# Reading a Mixed Surface: A Nanobody against a Small Zinc Finger Protein

The target is a small CPxCG-related zinc finger protein from bacteria, possibly only one domain of it. The site considered here poses a mixed chemical problem. A helix offers greasy side chains, Leu14, Trp18 and Leu19, with the acidic Glu15 among them. Beside it runs a strand containing Ser62, Glu63 and Val64, followed by the charged residues Lys65 and Glu67. A binder must cover the greasy part with matching side chains while giving the charges suitable partners.

Target: MNRIDRAFDTRPDLEREWLQDNTWCDACGEADLGMTSPYEYEQDGRIYVEGQCRRCGRQVRSEVKVENAG

The binder is a nanobody, a single antibody domain that recognizes its target mainly through three loops, CDR1, CDR2 and CDR3. Residues are numbered sequentially along each chain, not by an antibody scheme.

Starting design: EVQLLESGGGLVQPGGSLRLSCAASGRTSSIWDVGWFRQAPGKGREFVATIDWDGGSTYYGDSVKGRFTISRDNSKNTAYLQMNSLRAEDTAVYYCAATITYITHPDNDKLYLYWGQGTQVTVSS

Predicted starting complex, target first:
């Protein structure tokens, strides 16, 4: 797999809390159901935060901006 | 983090125009979309407009379509809301807001992480 792990826990607390709570679940067709077990990774030049929908358990994923690598 | 600061609000007669500015500072490269919401006294927050920070795609609420224009100047880290043909119903506190994720429902204020303090627009004879 071409995923590169990123350290979700190094994000500011405000962003981490927001990303876990403010989700879009395609399976449920609804925003803000939240996610469990958040995991941040880079794949194909894009950065994602992914977890499980709190209502249905299917994967939900948010795309965040690519940051400077340094 | 990101800070948003609105300016340009004021008192204007019906039919008049105002331009609001939203200056972004801090980690502005993280911003995906910038938009405007408004809240009149005793009412819920209403979507006004949003713009994709890099791509320039725009969305407007039905009540302002054709009268308001959102734009941005990324060299100044600033978004603008040009408000024309103002009506009494446009009286509200206008808030600038920003997302850090890709979104498909720009009218949902819960998708916006960063918020400004608001600027008052009053349309009165």
């Amino acid at each position: 797999m071409n995923r590169i792990d990123r350290a979700f826990d190094t994000r500011p607390d405000l962003e981490r809390e927001w990303l876990q709570d403010n989700t879009w679940c395609d399976a449920c067709g609804e925003a803000d159901l939240g996610m469990t077990s958040p995991y941040e990774y880079e794949q194909d030049g894009r950065i994602y935060v992914e977890g499980q929908c709190r209502r249905c358990g299917r994967q939900v994923r948010s795309e965040v901006k690519v940051e400077n690598a340094g | 983090e990101v800070q948003l600061l609105e300016s340009g609000g004021g008192l204007v007669q019906p039919g008049g125009s105002l331009r609001l500015s939203c200056a972004a500072s801090g980690r502005t490269s993280s911003i995906w979309d910038v938009g405007w919401f408004r809240q009149a006294p005793g009412k819920g927050r209403e979507f006004v407009a949003t713009i994709d920070w890099d791509g320039g795609s725009t969305y407007y609420g039905d009540s302002v379509k054709g009268r308001f224009t959102i734009s941005r100047d990324n060299s100044k880290n600033t978004a603008y809301l040009q408000m024309n043909s103002l009506r009494a119903e446009d009286t509200a506190v206008y808030y600038c807001a920003a997302t850090i994720t890709y979104i498909t429902h720009p009218d949902n204020d819960k998708l916006y992480l960063y918020w400004g303090q608001g600027t008052q627009v009053t349309v009165s004879s």

In the starting model, binder Ile100 and Leu113 of CDR3 cover the target's helix, joined by Tyr114, which also hydrogen-bonds to target Glu15. Binder Tyr102 pairs with target Glu63 backbone to backbone. Binder Arg27 forms salt bridges with target Glu15 and Glu67, and binder Asp54 forms one with target Lys65.

Every structure and every outcome described here is computed, not measured. Each design is compared with the template, the best design so far.

## 1. Position 32 in CDR1: p.Trp32Tyr

This replacement exchanges one aromatic residue for another in CDR1. Predicted binding is improved, and Tyr32 enters the template. The original Trp32 lies against target Glu63, Val64 and Lys65. Tyr32 keeps all three contacts and adds a hydrogen bond to Glu63. A likely reason is that tyrosine retains an aromatic face while its hydroxyl gives the acidic residue a polar partner.

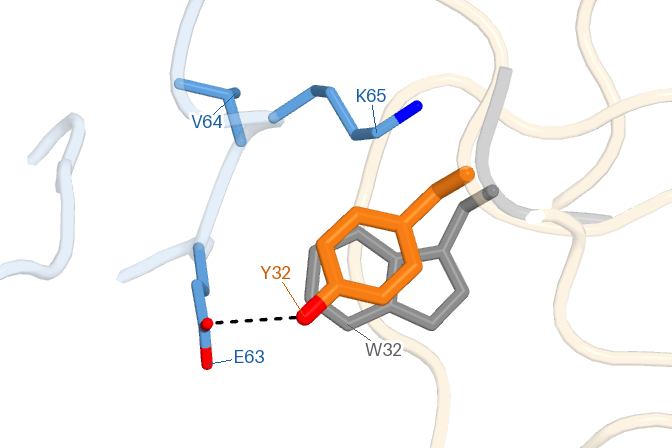
Close-up of p.Trp32Tyr, with the old side chain in gray, the new one in orange and target residues Glu63, Val64 and Lys65 in blue. These views use one predicted model apiece and draw its polar contacts as dashes; the text follows the consensus of the predictions, so the two can differ.

## 2. Position 114 in CDR3: p.Tyr114Arg

Here a positively charged, flexible side chain takes the place of a tyrosine near the end of CDR3. Predicted binding is much weaker, so the template keeps Tyr114. That tyrosine rests on target Leu14 and hydrogen-bonds to target Glu15. With Arg114, the model gives no dependable placement for the residue. Arginine's charge could in principle suit Glu15, but it brings no aromatic ring to set against Leu14, which may be the greater loss.

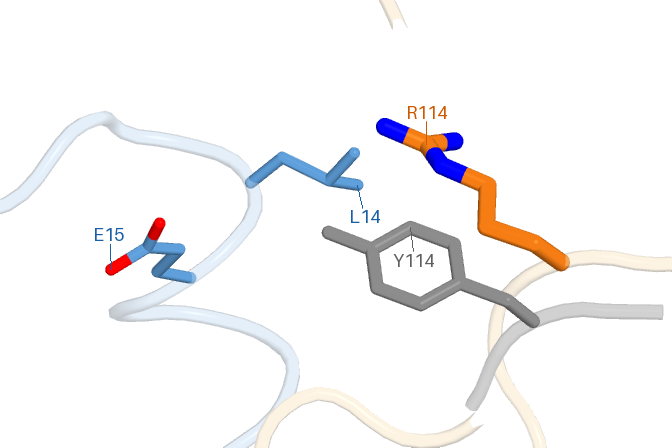
Close-up of p.Tyr114Arg beside target residues Leu14 and Glu15.

## 3. Positions 30 and 114: p.Ser30Gly + p.Tyr114Asn

This design combines a CDR1 replacement, which removes the serine side chain, with a CDR3 replacement that puts a small polar amide in place of tyrosine. The pair is predicted to be strongly deleterious and is not carried forward. In the template, Ser30 and Tyr114 each hydrogen-bond to target Glu15, and Tyr114 also covers target Leu14. Neither new residue is placed reliably. Glycine has no side chain to offer Glu15, and asparagine has no ring to offer Leu14, but the two effects cannot be separated here.

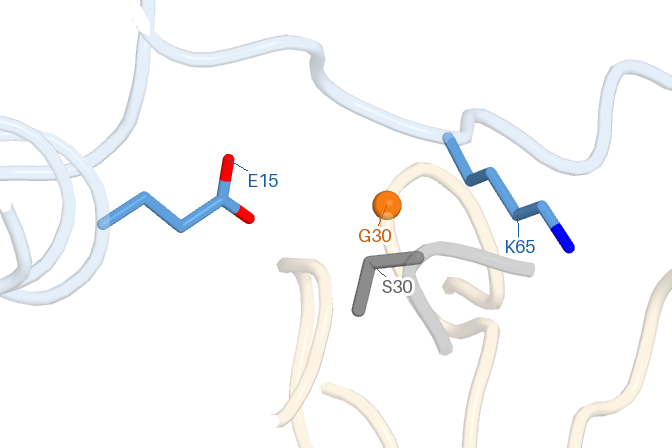
Close-up of p.Ser30Gly, with target residues Glu15 and Lys65.

## 4. Position 101 in CDR3: p.Thr101Leu

A small, partly polar residue gives way to a larger, fully greasy one. The design underperforms the template in silico by a wide margin, and Thr101 stays. Thr101 sits against target Ser62. Leu101 turns instead to target Trp18 and Leu19, giving up Ser62, while binder Tyr114 and Glu1 lose their contacts with target Leu14. The greasy contacts gained evidently do not compensate, perhaps because the bulkier side chain disturbs its neighbors.

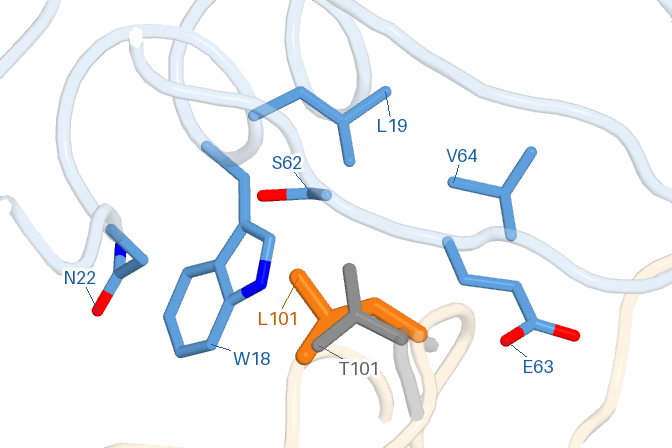
Close-up of p.Thr101Leu among target residues Trp18, Leu19, Asn22, Ser62, Glu63 and Val64.

## 5. Position 108 in CDR3: p.Asn108Arg

This replacement swaps a modest polar side chain for a long, charged one. Predicted affinity is far lower, and the template retains Asn108. The asparagine makes only light contact with target Trp24 and Ala31, whereas the model cannot place Arg108 with confidence. A plausible reason is size: a long, charged side chain may not fit comfortably where a short one merely grazes the target.

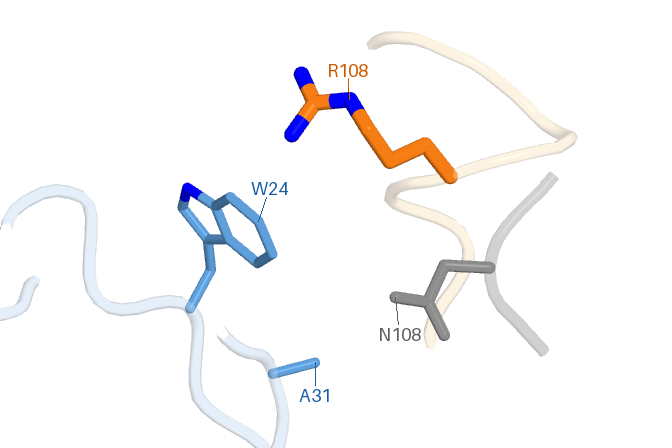
Close-up of p.Asn108Arg near target residues Trp24 and Ala31.

## 6. Position 27 in CDR1: p.Arg27Gln

The replacement removes a positive charge from CDR1 but leaves a polar side chain. Predicted binding is essentially unchanged, so the template keeps Arg27. In the template, Arg27 forms a salt bridge with target Glu15 and touches target Pro12, but it also lies near the like-charged target Arg11. Gln27 makes no lasting contact with the target. The loss of an attraction and the relief of a repulsion may roughly cancel.

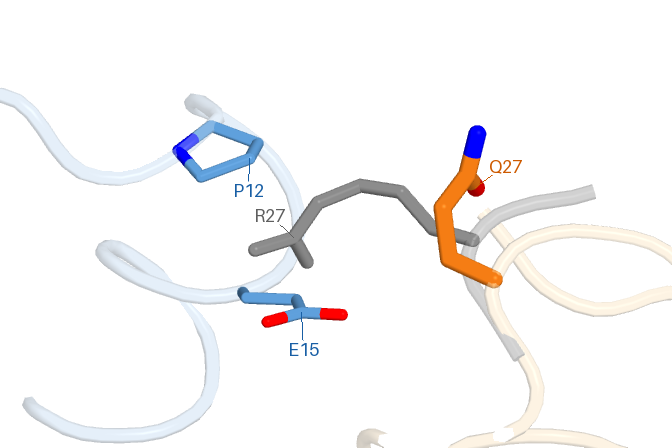
Close-up of p.Arg27Gln beside target residues Pro12 and Glu15.

## 7. Position 111 in CDR3: p.Leu111Phe

A greasy, branched side chain is exchanged for a larger aromatic one. Predicted binding is weaker, and Leu111 remains in the template. Leu111 lies against target Ala31, while Phe111 leaves it and only grazes target Trp18. Two neighboring binder contacts also disappear, His105 with target Trp24 and Lys110 with target Asp32. The ring is probably too large for the place that leucine occupies beside the small alanine.

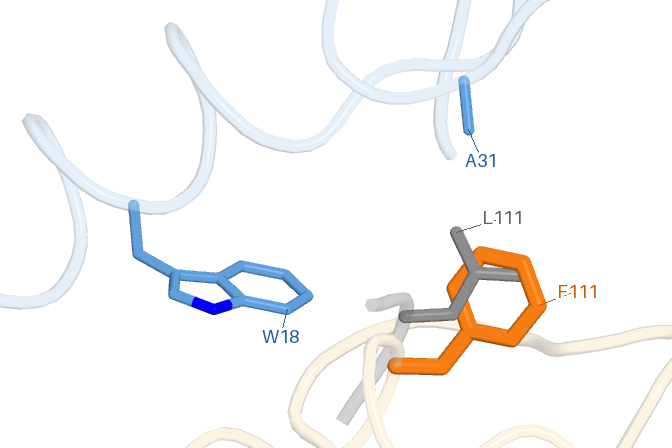
Close-up of p.Leu111Phe with target residues Trp18 and Ala31.

## 8. Position 111 again: p.Leu111Ile

Isoleucine has the same number of atoms as leucine and is similarly greasy, but it branches closer to the backbone. The replacement is nevertheless predicted to be severely deleterious, and the template is unchanged. Leu111's contact with target Ala31 is not replaced by any dependable placement of Ile111. Since size and greasiness barely differ, the position of the branch is the likeliest cause.

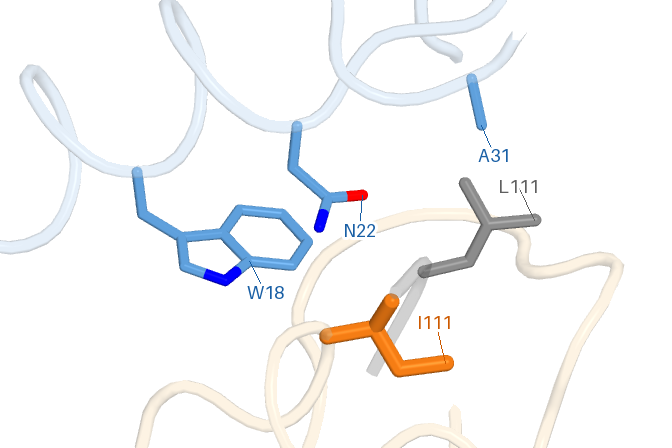
Close-up of p.Leu111Ile near target residues Trp18, Asn22 and Ala31.

## 9. Position 114 again: p.Tyr114Asp

This time the tyrosine near the end of CDR3 becomes a short, negatively charged residue. Predicted affinity drops sharply, and Tyr114 stays. The aromatic contact with target Leu14 and the hydrogen bond to target Glu15 are both at stake, and the model does not place Asp114 reliably. Aspartate lacks the ring and would also bring a negative charge toward an acidic residue, a poor match on both counts.

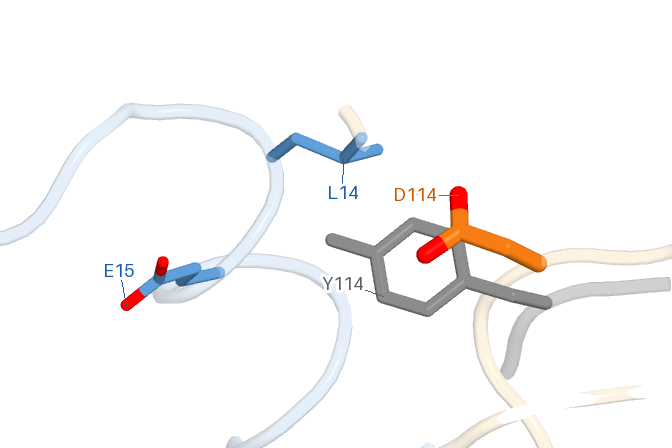
Close-up of p.Tyr114Asp facing target residues Leu14 and Glu15.

## 10. Positions 30 and 112: p.Ser30Thr + p.Tyr112Ile

The CDR1 change adds a methyl group while keeping a hydroxyl, and the CDR3 change replaces an aromatic side chain with a branched greasy one. Together they leave predicted binding far weaker, and neither is kept. Ser30 hydrogen-bonds to target Glu15 in the template, while Tyr112 only grazes target Trp18. Neither replacement is placed with confidence. These contacts do not show which change does the harm, and light contact at position 112 hardly accounts for so large a drop.

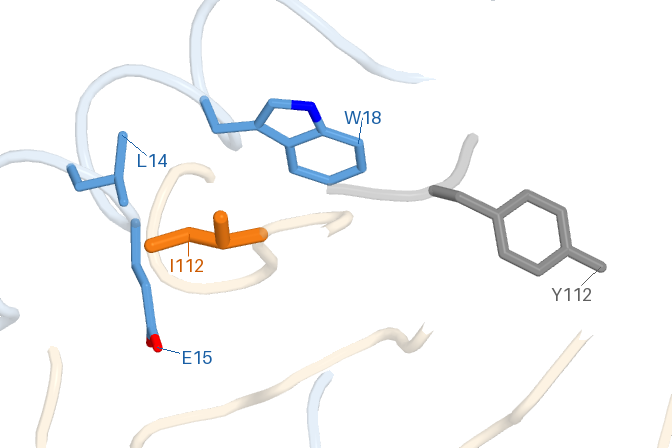
Close-up of p.Tyr112Ile, laid onto the template's pose, with target residues Leu14, Glu15 and Trp18.

## 11. Position 110 in CDR3: p.Lys110Leu

A positively charged side chain is replaced by a greasy one. This design underperforms the template in silico, so Lys110 is retained. Lys110 forms a salt bridge with target Asp32. Leu110 cannot, and only brushes target Trp18 and Asn22. Binder Leu111 also loses target Ala31, and binder His105 loses target Trp24. The lost pairing of opposite charges is a reasonable explanation, although the neighboring changes may contribute.

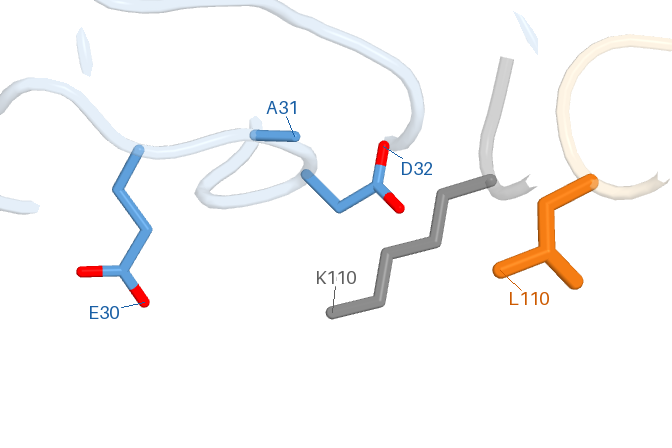
Close-up of p.Lys110Leu beside target residues Glu30, Ala31 and Asp32.

## 12. Positions 111 and 112: p.Leu111Met + p.Tyr112Leu

Two adjacent CDR3 residues change at once, one to a flexible greasy side chain and the other from an aromatic to a greasy one. Predicted binding is greatly reduced, and the template keeps both original residues. Leu111 rests on target Ala31, and Tyr112 lies at the edge of target Trp18. The model finds no trustworthy position for either newcomer. Losing the ring at position 112 may matter, but this pair cannot isolate it.

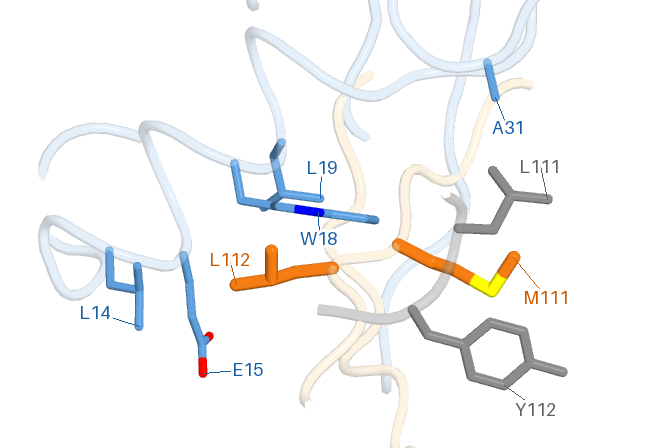
Close-up of p.Leu111Met + p.Tyr112Leu, laid onto the template's pose, with target residues Leu14, Glu15, Trp18, Leu19 and Ala31.

## 13. Position 101 again: p.Thr101Ile

Isoleucine is greasier than threonine but, like it, branches right beside the backbone. Predicted binding is stronger, and Ile101 joins Tyr32 in the template. Thr101 touches only target Ser62, while Ile101 keeps that contact and adds target Trp18. Leu101 also reached Trp18 but gave up Ser62. The comparison suggests that added greasy surface helps here when the side chain keeps threonine's branched shape.

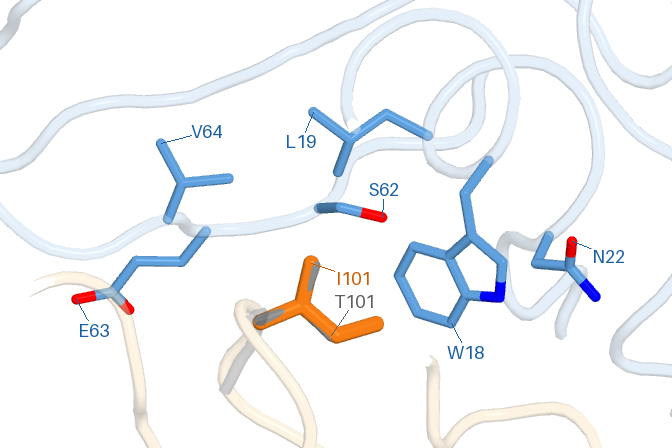
Close-up of p.Thr101Ile among target residues Trp18, Leu19, Asn22, Ser62, Glu63 and Val64.

## 14. Positions 54 and 113: p.Asp54Trp + p.Leu113Tyr

In CDR2 a negative charge becomes a large aromatic side chain, and in CDR3 a leucine becomes a tyrosine. The combination is predicted to be highly deleterious, and the template does not change. Asp54 holds target Lys65 through a salt bridge, whereas Trp54 only lies against it. Tyr113 keeps target Glu15 and Trp18 but loses Leu14. Elsewhere, binder Arg27 and Tyr114 lose their polar links to Glu15. Loss of the charge pair is a likely contributor, but the two replacements are not tested apart.

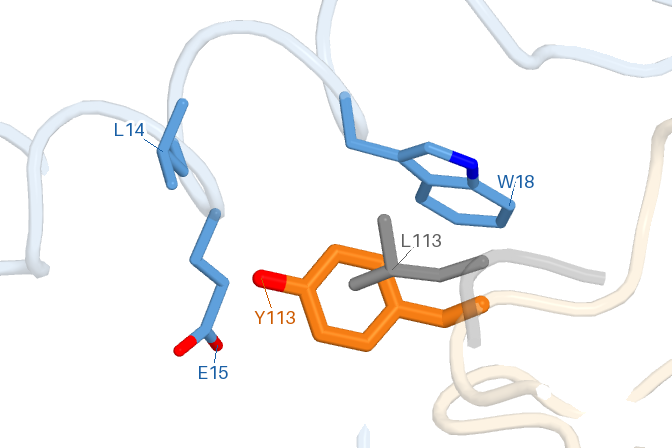
Close-up of p.Leu113Tyr with target residues Leu14, Glu15 and Trp18.

## 15. Position 108 again: p.Asn108Ser

The asparagine of CDR3 is now replaced by a smaller polar residue. The design outperforms the template in silico, and Ser108 is carried forward. Ser108 itself only grazes target Ala31. Around it, binder Lys110 gains contact with Ala31 and binder Leu111 with target Thr23, while Leu113 and Tyr114 each lose a contact with target Glu15. The contacts give a mixed account, but a smaller side chain may let the loop settle closer to the target.

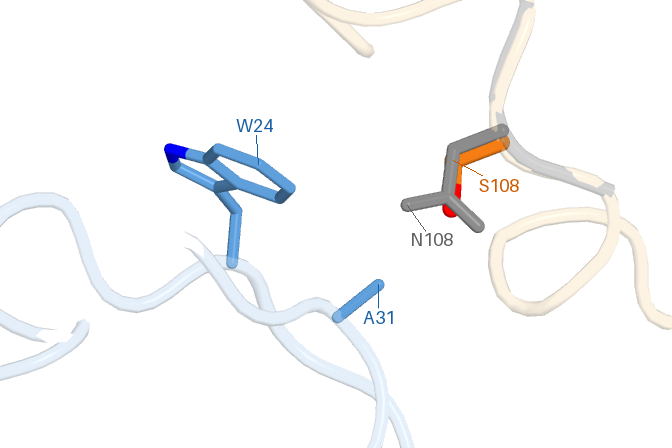
Close-up of p.Asn108Ser near target residues Trp24 and Ala31.

## 16. Positions 30 and 112 again: p.Ser30Val + p.Tyr112Val

Both replacements introduce valine, a compact greasy residue, one in CDR1 and one in CDR3. Predicted affinity is much lower, and both originals stay. In the current template Ser30 lies against target Glu67, and Tyr112 still only skims target Trp18. Neither valine is placed dependably. Valine has no polar group to offer an acidic neighbor and no aromatic ring, but the share of each change remains unknown.

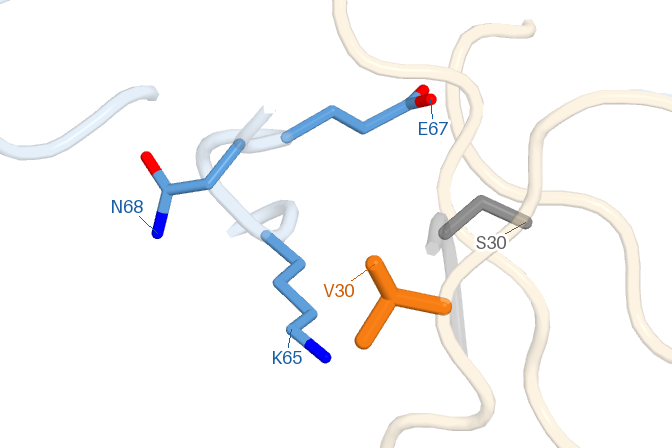
Close-up of p.Ser30Val, laid onto the template's pose, with target residues Lys65, Glu67 and Asn68.

## 17. Positions 103 and 107 in CDR3: p.Ile103Leu + p.Asp107Glu

Both replacements are conservative: one greasy residue for another, and one acidic residue for a slightly longer one. Predicted binding is improved, and the pair enters the template together. Neither position makes a lasting contact with the target, before or after. The contacts therefore do not explain the gain, nor can it be assigned to one of the two. An indirect effect on the loop is possible but not shown.

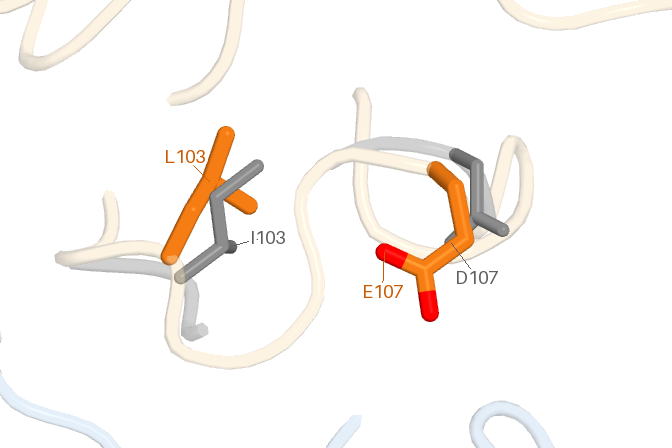
Close-up of p.Ile103Leu + p.Asp107Glu, with no target residue close enough to be drawn.

## 18. Position 102 in CDR3: p.Tyr102Phe

This replacement removes a single hydroxyl group and keeps the aromatic ring. It is predicted to be neutral, so the template retains Tyr102. Both residues lie against target Glu63 and pair with it backbone to backbone. Because the ring and the backbone pairing both survive, the hydroxyl appears to contribute little.

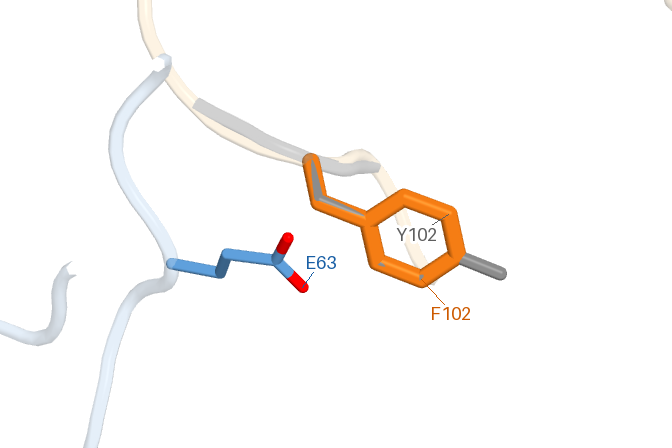
Close-up of p.Tyr102Phe beside target residue Glu63.

## The final design

The best design overall is the template after the Ile103Leu and Asp107Glu pair. It carries Tyr32, Ile101, Leu103, Glu107 and Ser108, and its predicted binding is much stronger than that of the starting design. The model places its interface with confidence.

Final design: EVQLLESGGGLVQPGGSLRLSCAASGRTSSIYDVGWFRQAPGKGREFVATIDWDGGSTYYGDSVKGRFTISRDNSKNTAYLQMNSLRAEDTAVYYCAATIIYLTHPESDKLYLYWGQGTQVTVSS

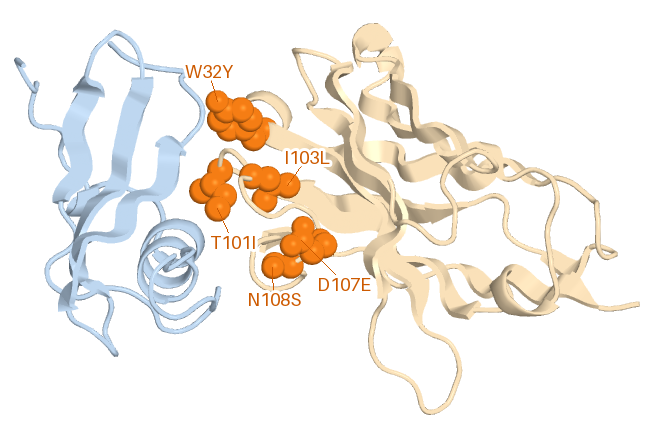
The whole final complex, with the target in pale blue, the binder in pale orange and the side chains that differ from the start as orange spheres.

## What this target wants from a binder

The predictions favor greasy CDR3 side chains against the target's helix. Ile100 and Leu113 cover much of it in the final model, although position 100 is never varied and position 113 only alongside another change. At position 101 a greasy side chain helps when it branches beside the backbone, as isoleucine does; leucine is strongly disfavored. Position 111 wants leucine itself: phenylalanine is worse and isoleucine far worse, while methionine fares badly in a pair.

The strand and its charged neighbors ask for a different chemistry. Tyrosine at position 32 suits Glu63 better than tryptophan, combining a ring with a hydrogen bond. At position 102 an aromatic ring beside Glu63 is enough, with or without the hydroxyl. Positive charge is favored at position 110, near Asp32. Asp54 pairs with Lys65 and is probably worth keeping, though its only replacement came with another. At position 27, arginine and glutamine are predicted to perform alike, so that salt bridge seems dispensable.

Some positions call for restraint. Tyr114 is best left alone: arginine and aspartate each bring a large predicted loss, and asparagine does so in a pair. Yet the final model shows no lasting contact between Tyr114 and the target, so its role may be partly indirect. Position 108 favors a small side chain, with serine ahead of asparagine and arginine far behind. Replacements at Ser30 and Tyr112 always appear in poorly predicted combinations, which argues for caution rather than a firm rule. The gain from Leu103 and Glu107 belongs to the pair and remains unexplained.

Overall, the predictions favor fitting the shape of the greasy patch, answering each charge with a suitable partner, and avoiding bulk where the loop only grazes the target.